Tuning a helical minibinder against a RelE/ParE family toxin

The surface that this binder covers is mostly helical, running from a cluster of arginines across a strip of leucine and alanine to a pair of aspartates, with loops along its edges. It belongs to a RelE/ParE family toxin from a type II toxin-antitoxin system of Rhodococcus. All structures and binding outcomes described here are computed predictions, not measurements.

Target sequence: MIESFADKETERVFHRQFSKKLPQDIQRIARRRLLLVDAATDINDLRVPPGNRLEKLAGDRAGQYSVRINDQYRICFTWRTTAAYNVEITDYH

Starting minibinder, 65 residues: PIPQREGESEREYLERAVDETYKRAIFAAVLYDEASGVSREEEDRLGDRARRARDEMSAAMRALQ

The two are predicted to dock like this:
């Protein structure tokens, strides 16, 4: 379950609201990934489908996870017990 | 259907069933939408699974309310 978003653009995409700040062509895929994060009840649920490329992050984002949208964008979040916090669509150029 | 646990209240059961069927429905729908390079038979199986999971989620939501 998603309990919080880190920015308004990610929240817009989750609620099927168009974001003028994000590329139009990623918003359908991004929402699909956000729905998986919302539906998950355990972090390991997000290893499927394998295209998610679930990754525990290090360095400046230690304590976060990411799932892939495409080669440029990911969804980053912290996970506690059954919920995701500070969910954001991130440019990983 | 999701089995009720021993000692679980009816309300606790219904809430857990909604959460679990929601998870099943979302994951099945994404697997179906992203099926690529699979046989027609596998595509049909994924579609049937997604439809059944959505129906079970709808039923669980109605039972909670």
């Amino acid at each position: 379950m998603i309990e919080s978003f880190a920015d308004k653009e990610t929240e817009r995409v989750f609620h099927r609201q168009f974001s003028k700040k994000l590329p139009q062509d990623i918003q359908r895929i991004a929402r699909r990934r956000l729905l998986l994060v919302d539906a998950a009840t355990d972090i390991n649920d997000l290893r499927v489908p394998p295209g998610n490329r679930l990754e525990k992050l290090a360095g400046d984002r230690a304590g976060q996870y990411s799932v892939r949208i495409n080669d440029q964008y990911r969804i980053c979040f912290t996970w506690r017990t059954t919920a995701a916090y500070n969910v954001e669509i991130t440019d990983y150029h | 259907p999701i089995p009720q646990r021993e000692g679980e209240s009816e309300r606790e059961y219904l809430e857990r069933a909604v959460d679990e069927t929601y998870k099943r429905a979302i994951f099945a729908a994404v697997l179906y939408d992203e099926a690529s390079g699979v046989s027609r038979e596998e595509e049909d199986r994924l579609g049937d699974r997604a439809r059944r999971a959505r129906d079970e989620m709808s039923a669980a939501m109605r039972a909670l309310q």

At the start, the binder engages through its first helix. Its Ile26, Phe27, Val30 and Leu31 cover a largely nonpolar patch that includes target Leu35, Leu36, Ala39, Val48 and Pro49. On one side, binder Tyr22 hydrogen bonds to target Asp38, and Lys23 forms a salt bridge with target Asp45. On the other, binder Glu34 pairs with target Arg32 and Arg33. Each step mutates the parent sequence, meaning the best design so far, and is judged against it.

1. The predicted effect of Asp33Met, Glu43Asp and Arg51Glu on binding is an improvement. None of the replaced residues has a stable partner on the target. Afterwards, on the binder's second helix, Asp43 forms salt bridges with target Arg28 and Arg32, and Glu51 pairs with target Arg16. Met33, on the first helix, only grazes target Arg32, and that helix gives up some packing, including Phe27 against target Val48. Bringing acids to the arginine cluster plausibly outweighs this loss, although no single mutation can take the credit. All three are carried forward.

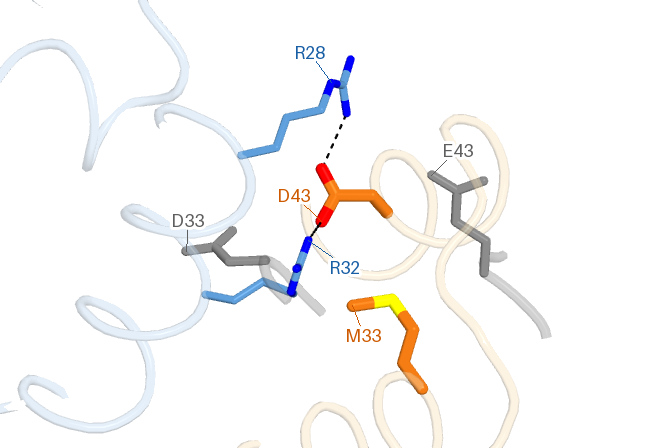
Glu43Asp and Asp33Met near target Arg28 and Arg32, with the old binder laid onto the new pose, old side chains in gray, new ones in orange and target residues in blue. These views use one predicted model apiece and draw its polar contacts as dashes; the discussion ignores those that don't recur across predictions.

2. In mutant Tyr22Pro, predicted target binding is greatly diminished. The tyrosine, on the first helix, hydrogen bonds to target Asp38 and rests against it and Ala39. With proline, the binder cannot be placed reliably on the target. Proline has neither the aromatic ring nor the hydroxyl, and it lacks the backbone hydrogen that a helix uses, so both lost contacts and a distorted helix may contribute. Tyr22 stays.

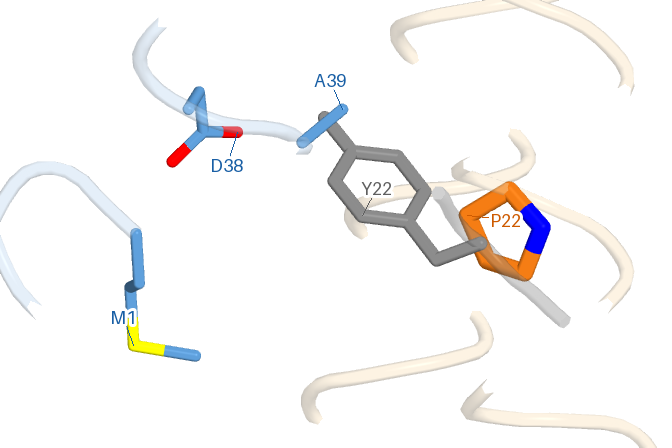
Tyr22Pro with target Met1, Asp38 and Ala39.

3. The variant with Phe27Glu, Asp44Tyr and Glu51Tyr is expected to lose much of its affinity for the target. Binder Phe27 lies against target Leu36, Ala39 and Asp45, and Asp44 pairs with target Arg28, while neither replacement holds a lasting contact. Tyr51 trades the salt bridge to target Arg16 for packing against Arg16, Arg31 and Leu35, plus a hydrogen bond to the backbone of target Phe14. The binder also shifts. Placing a charge on the nonpolar strip is a likely cost, but it cannot be separated from the other changes. The parent sequence stands.

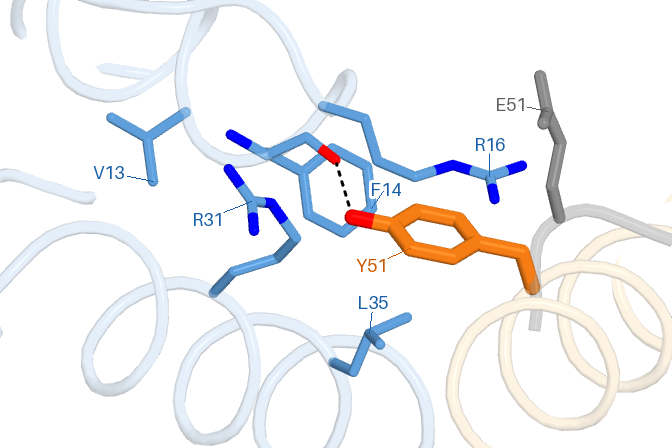
Glu51Tyr among target Val13, Phe14, Arg16, Arg31 and Leu35.

4. The computed effect of Met33Leu, Glu34Gln and Ala50Ile on binding is a large reduction. Leu33, like the methionine, just brushes target Arg32. Neutral Gln34 cannot keep the glutamate's salt bridges with target Arg32 and Arg33. On the second helix, Ala50 sits against target Leu35, whereas the larger Ile50 finds no regular partner as the binder moves. Lost charge pairing, crowding by a branched side chain, or both could be responsible. None of these mutations is kept.

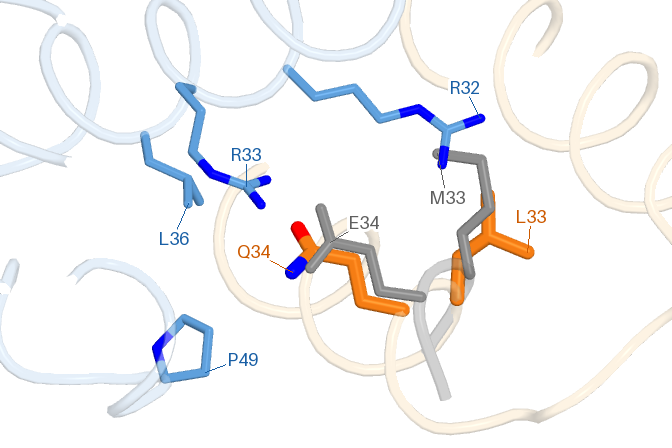
Glu34Gln and Met33Leu with target Arg32, Arg33, Leu36 and Pro49.

5. In the mutant combining Arg40Asp, Arg54Met and Met57Trp, modelled binding is sharply diminished. In the parent sequence, Arg40 lies near the like charge of target Arg28, Arg54 pairs with target Asp38 and leans on Phe14, and Met57 meets target Met1. An acid at position 40 looks sensible by charge alone, but it comes with the removal of the Arg54 charge and a much bulkier residue at 57. The variant has no trustworthy pose, so its contacts cannot show which change matters. All three are dropped.

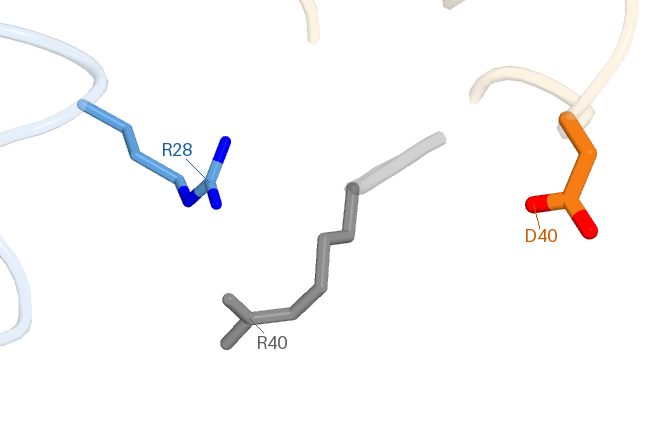
Arg40Asp near target Arg28, with the variant laid onto the earlier design's pose.

6. The Gly47Asp variant is predicted to gain affinity for the target. Gly47, on the second helix, is only just within reach of target Arg16 and Arg31. Aspartate forms salt bridges with both, and nearby binder Glu51 now pairs with Arg31 too, although some packing against target Arg28 and Arg32 is lost. The likely explanation is that a carboxylate fills a vacant spot beside positive charges. Replacing flexible glycine may also steady the helix. Asp47 joins the parent sequence.

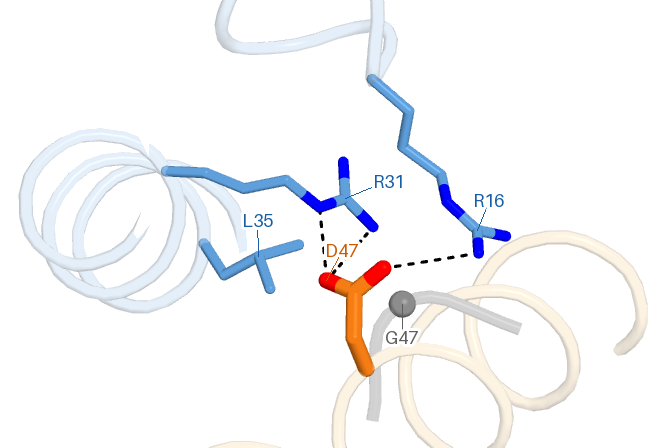
Gly47Asp with target Arg16, Arg31 and Leu35.

7. The effect of Arg49Gln on predicted binding, judged against the parent sequence, is an improvement. Neither side chain at this second-helix position makes a persistent contact with the target, so local contacts do not explain the result. The binder does settle differently: its Tyr22 leaves target Asp38 and Ala39 to lie against Thr41 and hydrogen bond to Asp45, which binder Ile26 now also touches. Less positive charge near an arginine-rich surface might help at a distance. Gln49 is carried forward.

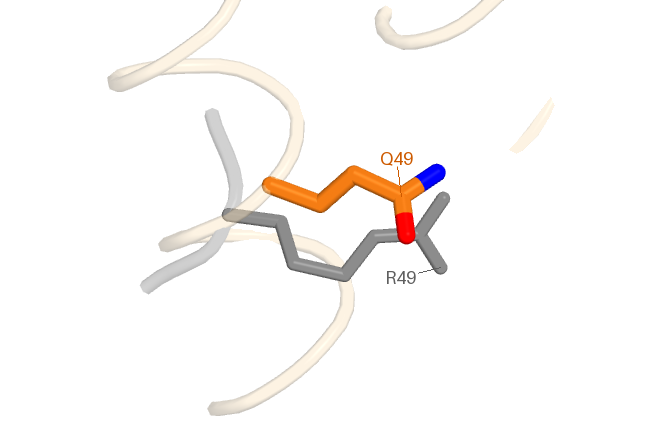
Arg49Gln, with no target residue close enough to be drawn.

8. In mutant Ala25Trp, computed target binding is diminished. Ala25, on the first helix, makes glancing contact with target Ala39, and the far larger tryptophan makes no consistent contact at all. The binder moves, returning its Tyr22 to target Asp38 and Ala39. This suggests that the ring does not fit the parent arrangement and brings nothing in exchange. Ala25 is retained.

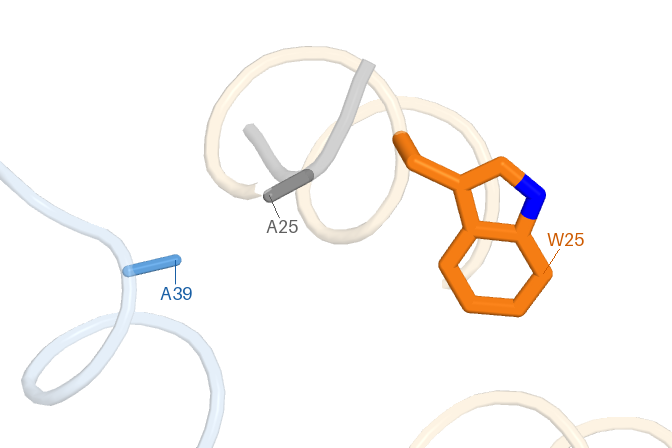
Ala25Trp beside target Ala39.

9. The Arg54Tyr variant is expected to lose a great deal of affinity. Arg54 reaches from the second helix to make a salt bridge with target Asp38 and a hydrogen bond to its backbone, while lying along Asp38 and Ala39. Tyrosine instead rests against target Phe14 and Leu35 in a shifted pose. The new aromatic packing apparently cannot replace a charged group that grips both side chain and backbone. Arg54 stays.

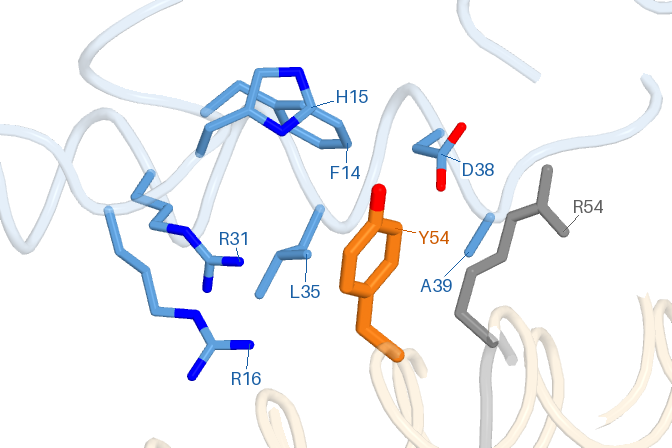
Arg54Tyr with surrounding target residues, including Phe14, Leu35, Asp38 and Ala39.

10. The predicted effect of Asp44Asn on binding is neutral. The aspartate, on the second helix, forms a salt bridge with target Arg28, and the similarly shaped asparagine hydrogen bonds to the same residue. A polar partner seems sufficient here, perhaps because binder Asp43 already offers that arginine a negative charge. With no clear gain, the parent sequence keeps Asp44.

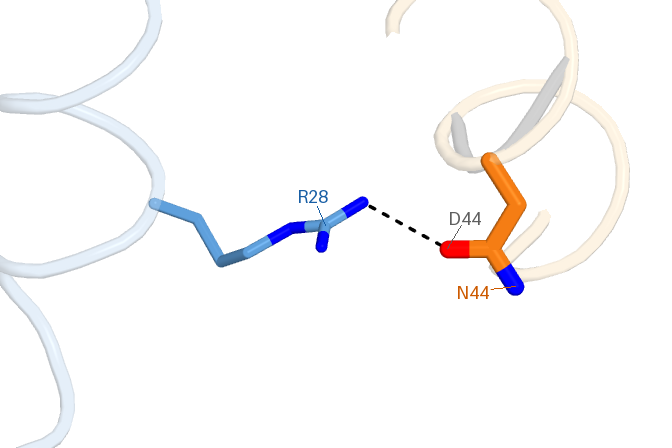
Asp44Asn beside target Arg28.

11. In mutant Ala50Gly, predicted binding is strongly diminished. The alanine methyl only lightly touches target Leu35. Glycine loses that contact, and the binder shifts, with its Tyr22 back at target Asp38. So small a contact hardly explains so large a loss, and glycine's tendency to loosen a helix may matter more. Since isoleucine here was also part of a losing variant in step 4, a small, helix-favoring residue seems the best fit. Ala50 remains.

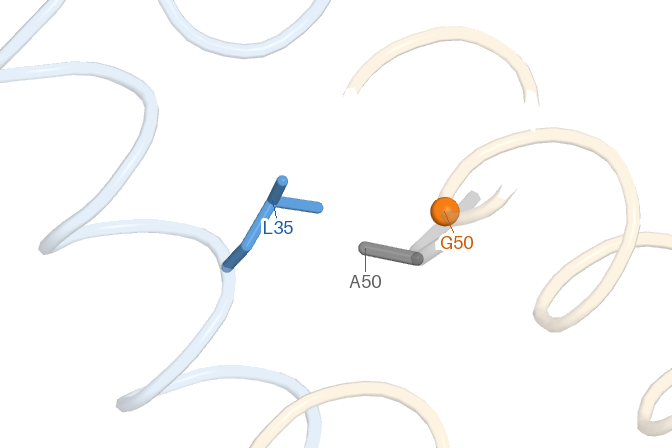
Ala50Gly beside target Leu35.

12. The variant with Glu34Asp, Asp48Glu and Met57Tyr is computed to lose much of its affinity. Either acid at position 34 only skims target Pro49. Asp48 has a salt bridge with target Arg16 that the longer Glu48 fails to keep. Tyr57 presses against target Thr41, which the methionine merely brushes, while binder Met61 loses contact with target Met1. The cause is not isolated, but position 48 shows that conserving a charge need not conserve its salt bridge. The parent sequence is unchanged.

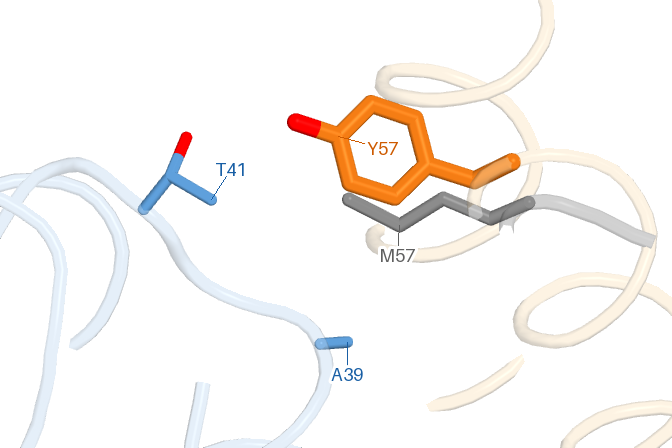
Met57Tyr with target Ala39 and Thr41.

13. The modelled effect of Glu51Lys on binding is neutral. Glu51 forms salt bridges with target Arg16 and Arg31, whereas lysine scarcely reaches Arg31. Binder Asp47 gains packing against target Arg16 and may compensate, while the flexible lysine could keep its charge clear of the arginines. Tolerance of a charge reversal suggests that these salt bridges add little once Asp47 is present. Glu51 is kept.

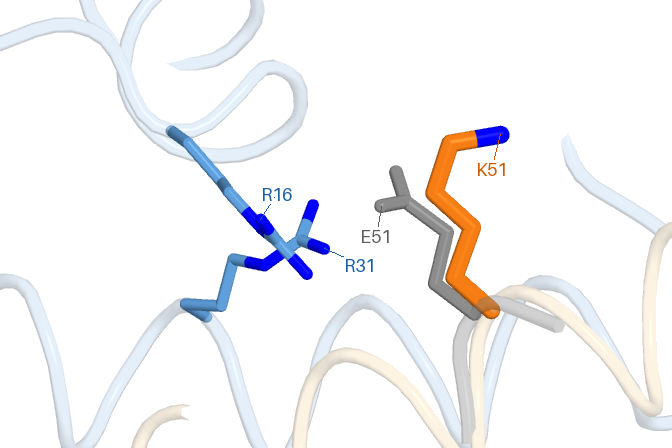
Glu51Lys with target Arg16 and Arg31.

14. In mutant Tyr32Leu, expected target binding is greatly diminished. Binder Tyr32, on the first helix, lies against target Arg32 and Leu35. Leucine holds neither contact, and the binder moves. Although leucine is hydrophobic and suits a helix, it probably lacks the reach and flat face that let tyrosine span both target side chains. Tyr32 stays.

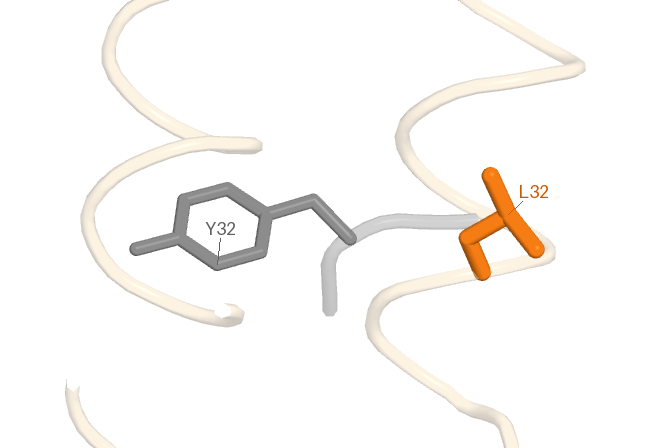
Tyr32Leu, with the old binder laid onto the new pose and no target residue near enough to be drawn.

15. The Arg54Val variant is predicted to lose a large share of its affinity. The arginine's salt bridge and backbone hydrogen bond with target Asp38 disappear, leaving valine in faint contact with target Leu35. Binder Tyr22 returns to Asp38 as the pose changes. As with tyrosine in step 9, the missing charged group is the likely cause, and valine is also short and less suited to a helix. The mutation is dropped.

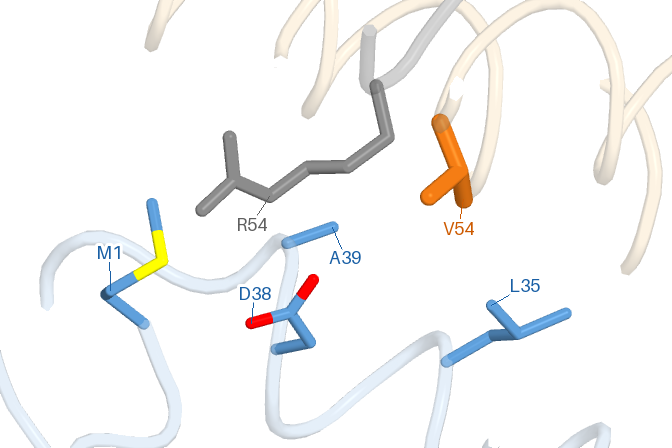
Arg54Val with target Met1, Leu35, Asp38 and Ala39.

16. The computed effect of Arg54Ile on binding is a large reduction. Isoleucine cannot reproduce the arginine's polar bonds to target Asp38, and no dependable placement of the binder emerges. Aromatic and aliphatic replacements alike fare badly here, which points to a need for arginine's reach, charge and hydrogen bonding. Arg54 is retained.

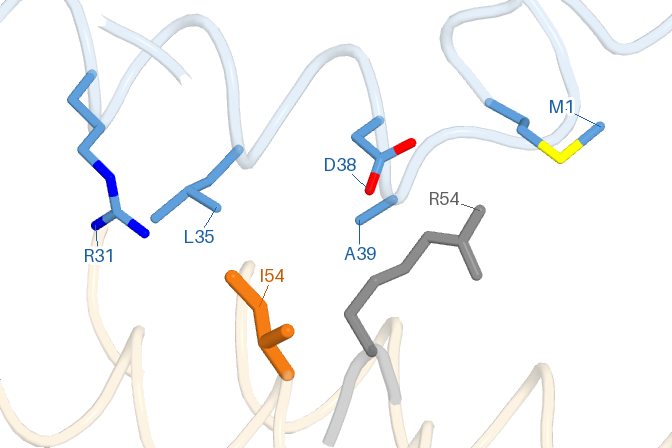
Arg54Ile with target Met1, Arg31, Leu35, Asp38 and Ala39.

The best design overall comes from step 7. It carries Asp33Met, Glu43Asp, Gly47Asp, Arg49Gln and Arg51Glu, has a confidently modelled interface, and is predicted to bind far better than the starting design.

Final sequence: PIPQREGESEREYLERAVDETYKRAIFAAVLYMEASGVSREEDDRLDDQAERARDEMSAAMRALQ

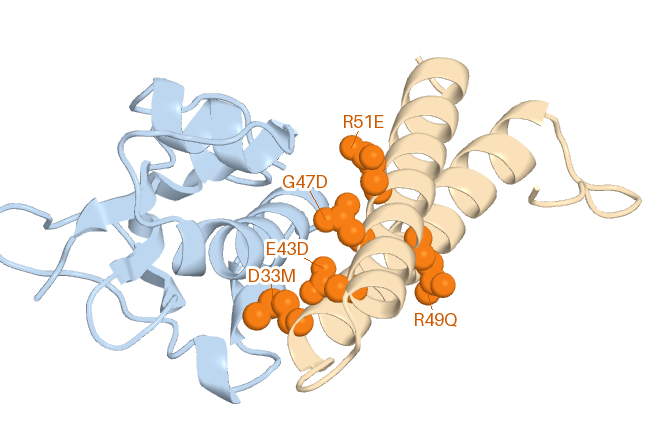
The whole final complex, with the target in pale blue, the binder in pale orange and side chains that differ from the start as orange spheres.

For this target, the predictions favor a binder that matches each zone of the surface. Facing target Arg16, Arg28, Arg31 and Arg32, they favor short acids at binder positions 43, 47 and 48, with the clearest evidence for Asp47. Position 44 also accepts asparagine, position 51 tolerates lysine, and glutamine is preferred to arginine at 49. Opposite target Asp38, they strongly favor arginine at 54.

Along the nonpolar strip and its edges, the favored design uses tyrosines at 22 and 32, supported by hydrophobic Ile26, Ala29, Val30 and Met33, with Met61 against target Met1. Alanine suits positions 25 and 50. The predictions argue against proline at 22, glycine at 50, a bulky ring at 25, trading the ring at 32 for leucine, and giving up the charged contact at 54 for nonpolar packing.